Fitting a minibinder to ribonuclease VapC

The surface we are covering belongs to ribonuclease VapC from Myxococcia. It is mostly helical, with arginines and a lysine set among nonpolar and aromatic side chains, and our 65-residue minibinder meets it chiefly with its second and third helices.

The target: MNSRNSGPRSIDHPVDRAEGTSSIANSSTKNGSVDTRASVAERVFVDTNVVIYACDRGAGDRRVRAREVLAPLLRERRAVISTQVLQEFFAAITRKLHVPAEQARRYVEKWMRIDVVVVRPEIVLGAIDLHRLHTVSFWDALVIKSAAVAGCGRVLSEDLNHRQVIDGVTIENPFR

The starting binder: MIKEILENIENFTEEQLLDYIYLMFEEYEKAKKTPGKEELAKKYLEAIFKLFDRWQEFNPDEEEQ

Backbone model:
Amino acid sequence: MNSRNSGPRSIDHPVDRAEGTSSIANSSTKNGSVDTRASVAERVFVDTNVVIYACDRGAGDRRVRAREVLAPLLRERRAVISTQVLQEFFAAITRKLHVPAEQARRYVEKWMRIDVVVVRPEIVLGAIDLHRLHTVSFWDALVIKSAAVAGCGRVLSEDLNHRQVIDGVTIENPFR
Amino acid sequence: MIKEILENIENFTEEQLLDYIYLMFEEYEKAKKTPGKEELAKKYLEAIFKLFDRWQEFNPDEEEQ
């Protein structure tokens, strides 16, 4: 449960293909009606625990809720994760959910096709700075910094303080 | 309609899977808020789970998007 210590390994997964040439869409204003419910291209960063819950057959209501918040984000191509999330996801589902590694690899292959931030050294340094300035673990700071670099205004996570704002990123816990 | 969706689940494209997952959640929310429709809500939820599982296992390698 305590995911603050769940990411001890360095992140080094070069998933360049996941960033195809998808363009930043600003077409939400083209409908002639300034659609007040416009699901404009607001990108939302999804923390590891949400992805795990979506895949965990034993998570009960958390599985339902995780899939519910993910569905529109996936459909509208607004969901963002990072290479850290992919690494933590693989580690967690194989160790805690006992998913065979070959099947876990196929899940990673699926999830890597959404919008994935590669955690580069500059993100690591930024996370260190956030960790020093705020009361957050380094691993949580890494999530927040990845979200900020990706232009996400929000992070969905169970493990971070709901409604806290760090580095311009609002933390939202969808399970409350 | 839930039956027809689930009977064709293996034939859906990735985009169709995501569309149906979204639609089923909308219907689930309506049913959940309606007294007397608890069994219908449960059916929508079961459909959502099957569709999402299928989306997660969908392999687009041959029909790369």

Every structure and every change in binding here comes from a computer model judging predicted interfaces, with nothing measured. Each mutant is made from the running best and compared with it. Changes are always in the binder, and the residues they touch are the target's.

We begin in helix 2 with F25→V, which comes out behind in the prediction. The phenylalanine lies across R67, E68 and A71, while valine reaches only E68. The binder's Y28 picks up V64 and E68, apparently too little to replace the ring.

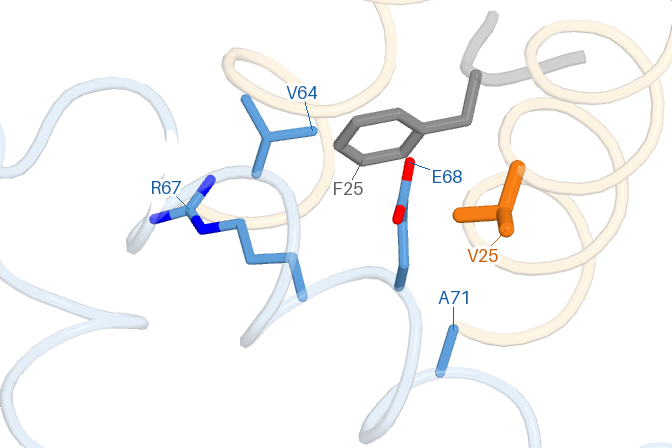
F25→V beside target R67, E68 and A71, with the old side chain gray, the new one orange and target residues blue. These views use one predicted model apiece and draw its polar contacts as dashes; some don't hold up in repeat predictions, and the text doesn't count them.

In helix 3, Q56→Y scores far below the starting design. Glutamine rests against C55 and Y107 and hydrogen-bonds to W111. Tyrosine touches those residues as well as A54 and R67, but gives up the hydrogen bond. More contact need not mean a better fit, and the ring may be too bulky here.

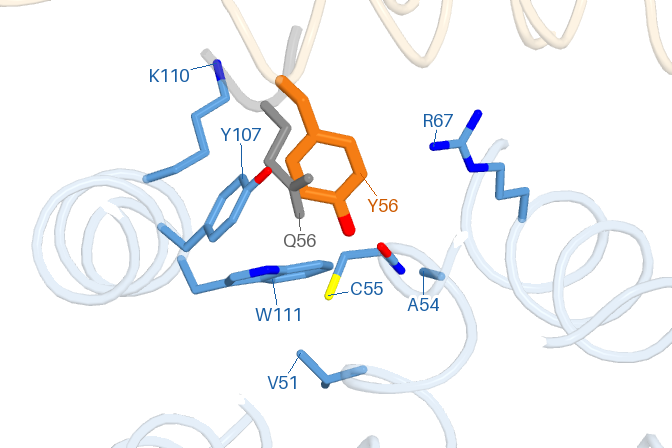
Q56→Y among target A54, C55, R67, Y107 and W111.

F25→N is predicted to be very harmful. The model cannot place this mutant reliably, so we have no new contacts to read. A small polar amide is probably a poor cover for A71 and the hydrocarbon stems of R67 and E68.

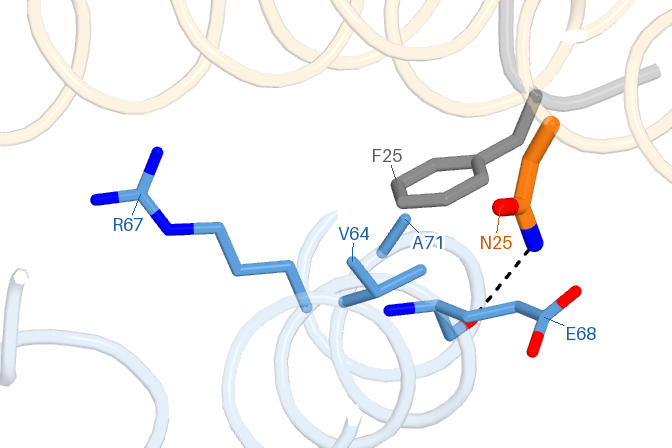
F25→N near target R67, E68 and A71.

E57→W, in helix 3, scores about level with the running best. Glutamate only grazes Q103 and Y107, whereas tryptophan settles against them and adds a backbone hydrogen bond with R106. Meanwhile the binder's Q56 loses its bond to W111, so gains and losses may cancel. We keep the glutamate.

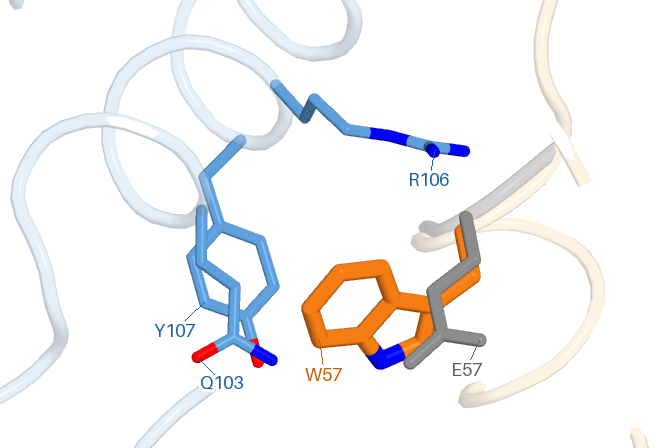
E57→W with target Q103, R106 and Y107.

With F25→M, the mutant falls far behind in the prediction and has no dependable placement. Methionine is nonpolar and fairly long, so greasiness alone seems insufficient. The patch at R67, E68 and A71 may need a broad, rigid ring.

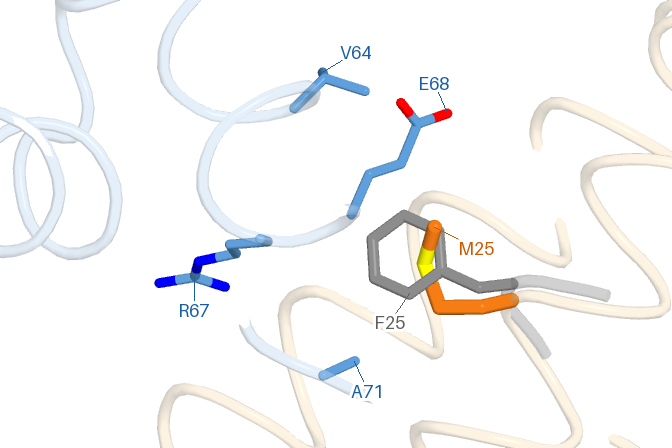
F25→M beside target R67, E68 and A71.

Pairing F25→M with P60→I also scores far below the running best, again with the binder's position uncertain. Proline, in helix 4, ordinarily leans on R113. Since the methionine does so poorly alone, we learn little about the isoleucine.

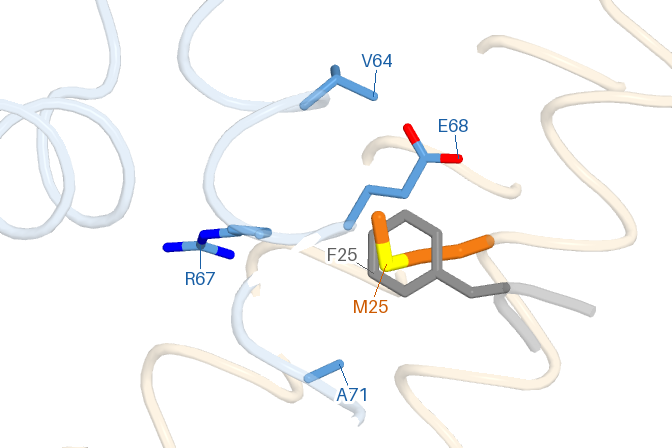
The F25→M change of this pair, near target R67, E68 and A71.

Q56→L comes out far ahead in the prediction. Leucine keeps contact with C55 and Y107 and trades the hydrogen bond to W111 for nonpolar contact. The gain comes even though the binder's D53 loses its salt bridge with R57. A pocket lined by cysteine and aromatic rings plausibly prefers a medium-sized hydrocarbon to an amide that must shed water on entering. This mutant becomes the running best.

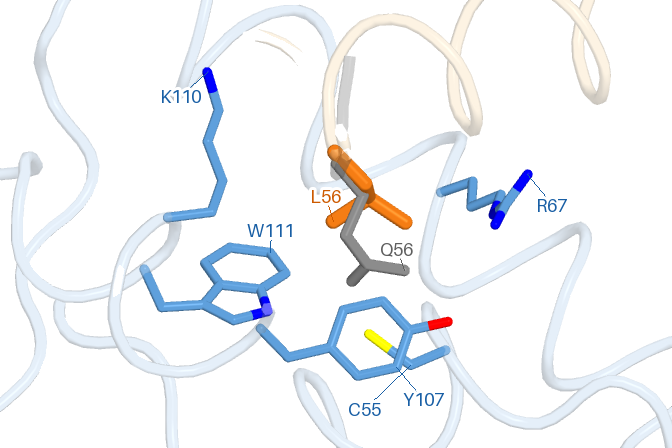
Q56→L among target C55, Y107 and W111.

F58→Y, in the loop after helix 3, is predicted to be harmless but no real help, and we leave it behind. Either residue makes a backbone hydrogen bond with K110, which the added hydroxyl seems not to affect.

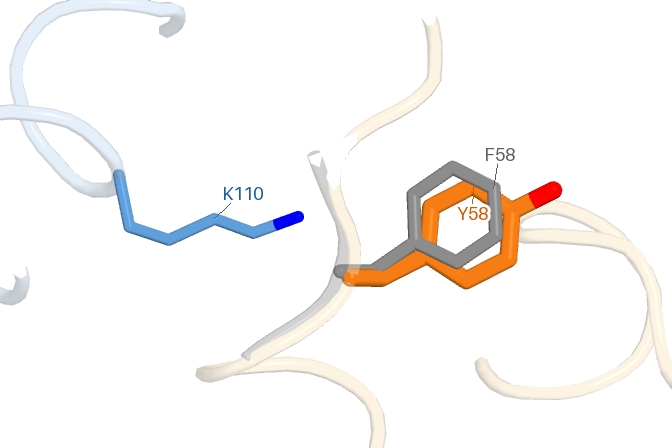
F58→Y next to target K110.

Together, L56→E and F58→M score below the running best. Glutamate forms a salt bridge with R67 and still touches Y107, but lets go of C55 and W111. Methionine only brushes K110, and the backbone hydrogen bonds to that lysine from binder positions 55 and 58 disappear. Added salt bridges, binder D53 to R57 and binder E63 to R113, do not make up the difference. Charge in a nonpolar pocket is a plausible cost, though the two changes are not separated.

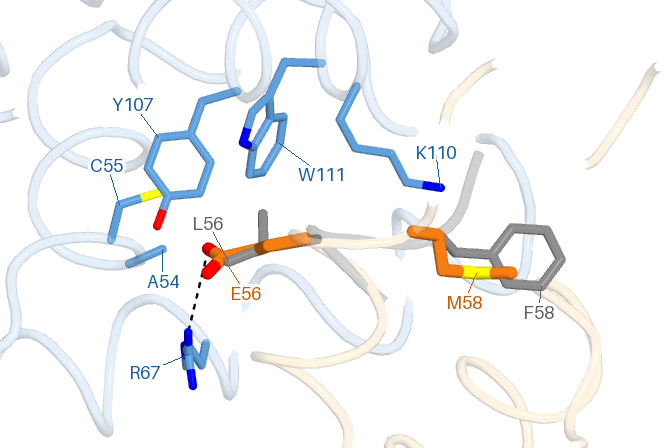
L56→E and F58→M, with target C55, R67, Y107, K110 and W111.

The prediction puts D53→L, in helix 3, far behind. Aspartate forms salt bridges with R63 and R67, and with leucine the model finds no convincing arrangement. These arginines probably need a negative partner, which a hydrocarbon cannot supply.

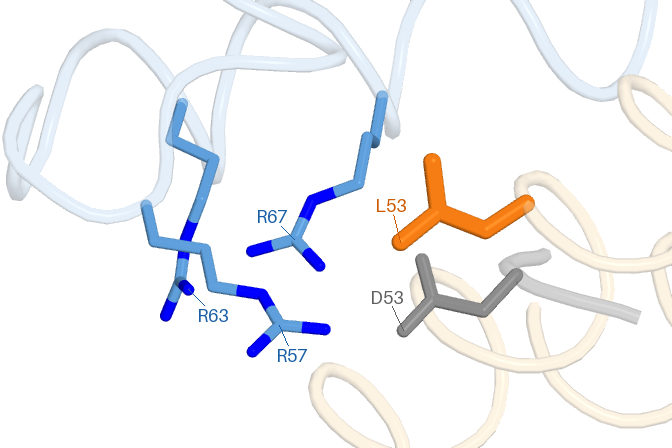
D53→L facing target R57, R63 and R67.

Combining D19→G with F52→E is predicted to be very harmful, and the complex becomes uncertain. The first change removes a salt bridge with R75 and puts flexible glycine into helix 2. The second swaps the helix 3 ring that lies against R67 and L74 for a charge. Either could account for the loss.

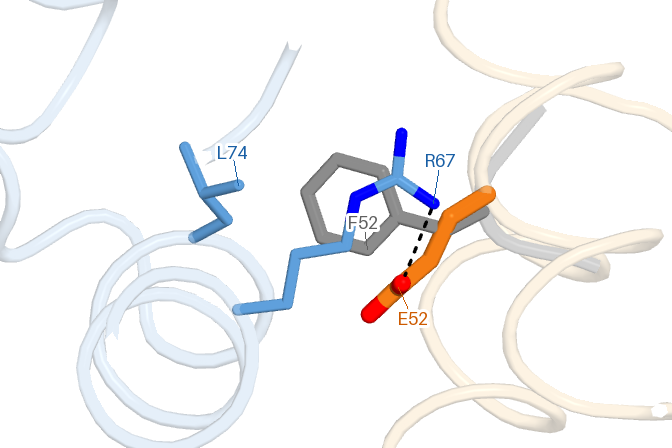
The F52→E change of this pair, beside target R67 and L74.

L18→I with L56→A likewise scores far below, with no trustworthy placement. The leucine in helix 2 rests on L74 and R75, where isoleucine's earlier branch may fit less well. Alanine would leave much of the pocket at C55, Y107 and W111 empty. We cannot divide the blame.

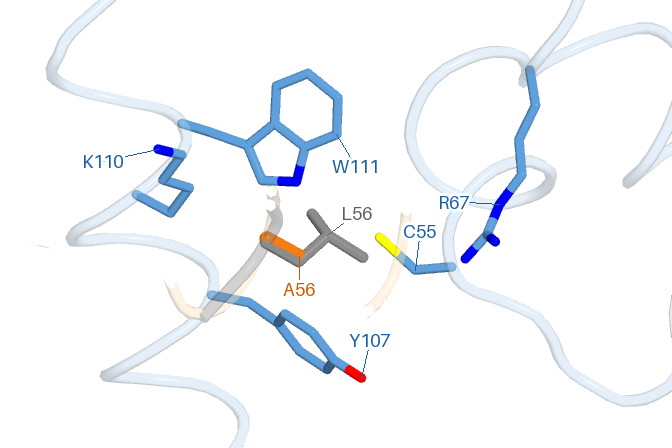
L56→A near target C55, Y107 and W111, with the mutant laid onto the earlier design's pose.

N59→G, in the loop, leaves the prediction essentially unchanged. Asparagine has no lasting target contact, and glycine scarcely reaches R113. The binder's E63 gains a salt bridge with that arginine to no clear benefit, so the running best stays.

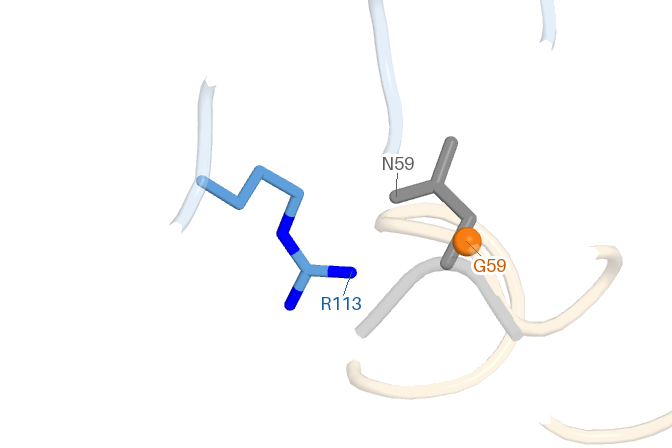
N59→G near target R113.

For L18→W, the prediction comes out far behind. Tryptophan keeps L74 and R75 and adds A71, while the binder's E15 gains a salt bridge with R75 and its Y22 reaches A71. But binder F25 comes off A71, and binder W55 comes off W111. The large ring may be disturbing the fit of both helices.

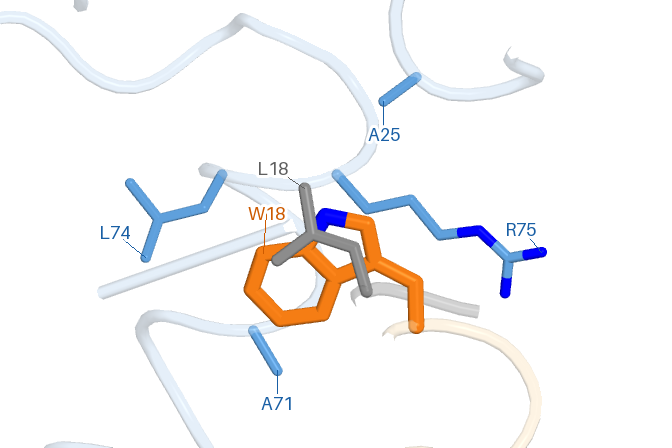
L18→W against target A71, L74 and R75.

The mutant carrying F25→P and P60→T scores far below the running best. Proline at 25 retains only E68 and is likely to strain helix 2. Threonine loses the hold on R113, and the backbone hydrogen bond from binder F58 to K110 goes too. The binder's I21, Y28 and I48 pick up A71, V64 and R67 respectively, without rescuing it. This fits the other losses at 25, although threonine may contribute.

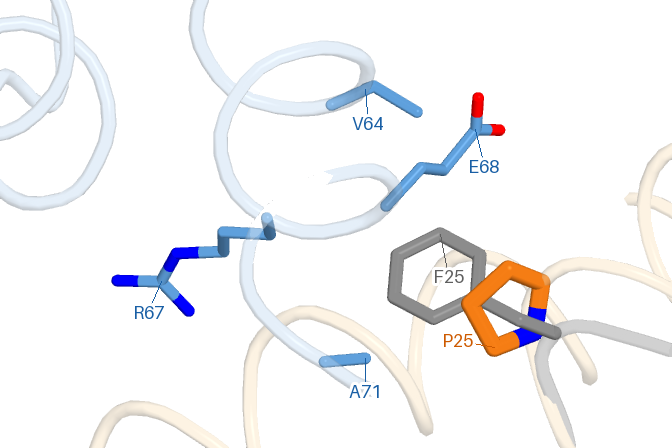
The F25→P change of this pair, with target V64, R67, E68 and A71.

F49→I plus D53→S, both in helix 3, is predicted to do great harm, and the model is unsure where the binder sits. The ring at 49 covers R63, V64 and R67, with a backbone hydrogen bond to R67, and serine removes the charge facing those same arginines. The earlier leucine at 53 makes lost charge a suspect, but the isoleucine is untested alone.

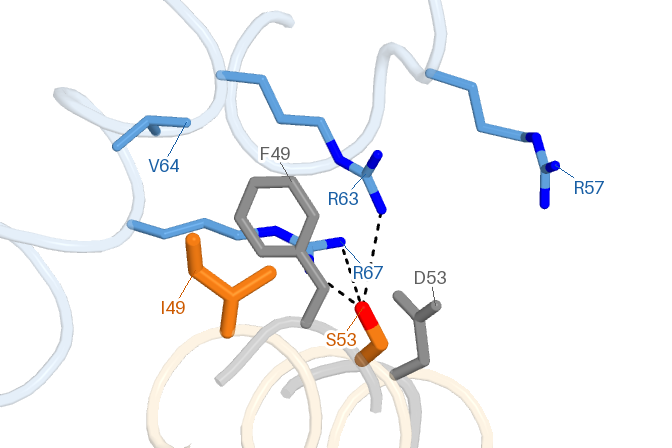
F49→I and D53→S near target R57, R63, V64 and R67.

E14→Y, in helix 2, lands far behind in the prediction. Glutamate makes a salt bridge with K110, while tyrosine merely skims I114. It seems we have given up a useful charge pair for almost nothing.

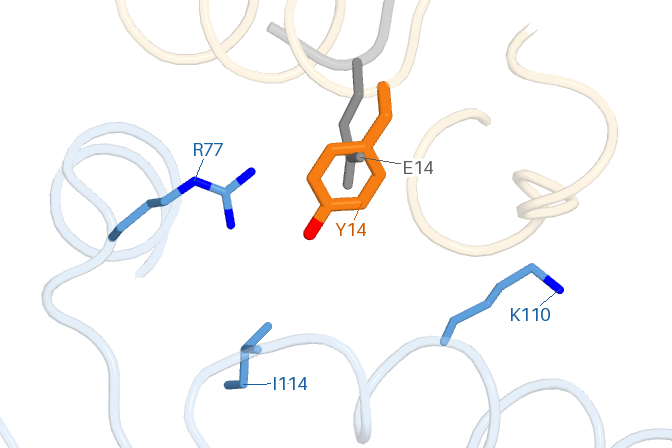
E14→Y with target K110 and I114.

F49→H with F58→M scores above the running best and replaces it. Histidine stays against R63 and V64, keeps the backbone hydrogen bond with R67, and exchanges nonpolar contact with that arginine for a further hydrogen bond. At 58, the backbone hydrogen bond moves from K110 to R113, and the binder's E63 now forms salt bridges with both. A flat, polar ring may suit this charged neighborhood, but neither change is tested alone, so the credit goes to the pair.

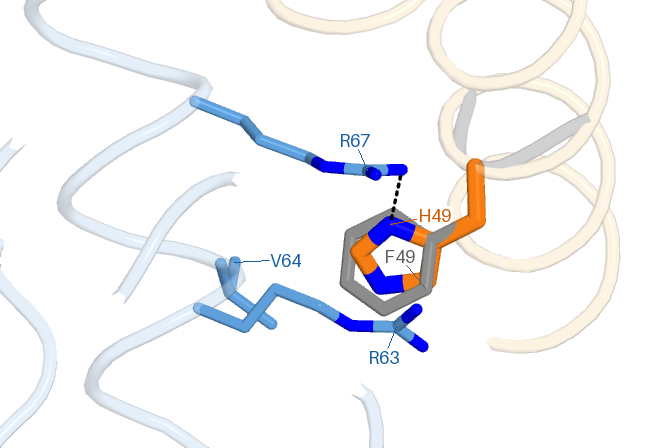
F49→H beside target R63, V64 and R67, with the old binder laid onto the new pose.

That mutant is our best overall. It carries Q56→L, F49→H and F58→M, has a confidently modelled interface, and comes out far ahead of the start in the prediction.

The final binder: MIKEILENIENFTEEQLLDYIYLMFEEYEKAKKTPGKEELAKKYLEAIHKLFDRWLEMNPDEEEQ

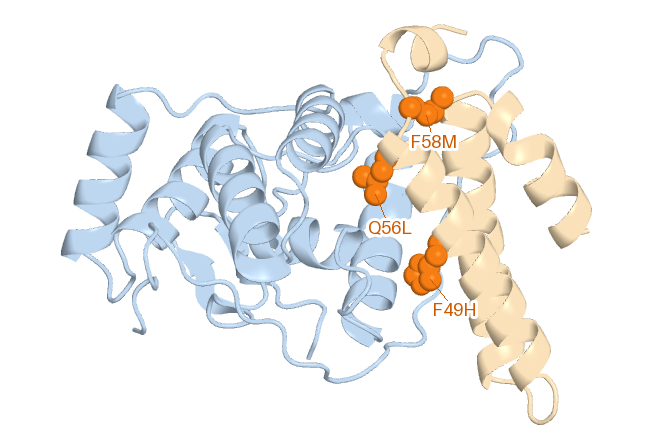
The final complex, target in pale blue and binder in pale orange, with side chains that differ from the start as orange spheres.

So what does this target want? The predictions favor a medium-sized nonpolar side chain at binder position 56, against target C55, Y107 and W111, and phenylalanine at 25, across target R67, E68 and A71. They favor leucine over tryptophan at 18, and acidic residues at 53 and 14, facing the target's arginines and K110. Histidine at 49 is favored in company with methionine at 58. The binder's D19, Y22, F52 and W55 also line the interface, though none is tested alone.

The predictions count against oversized rings at 18 and 56, against losing the ring at 25, and against exchanging the acids at 14 and 53 for uncharged side chains. Positions 57 to 59 tolerate the single changes tried, but extra contact there brings no predicted gain by itself.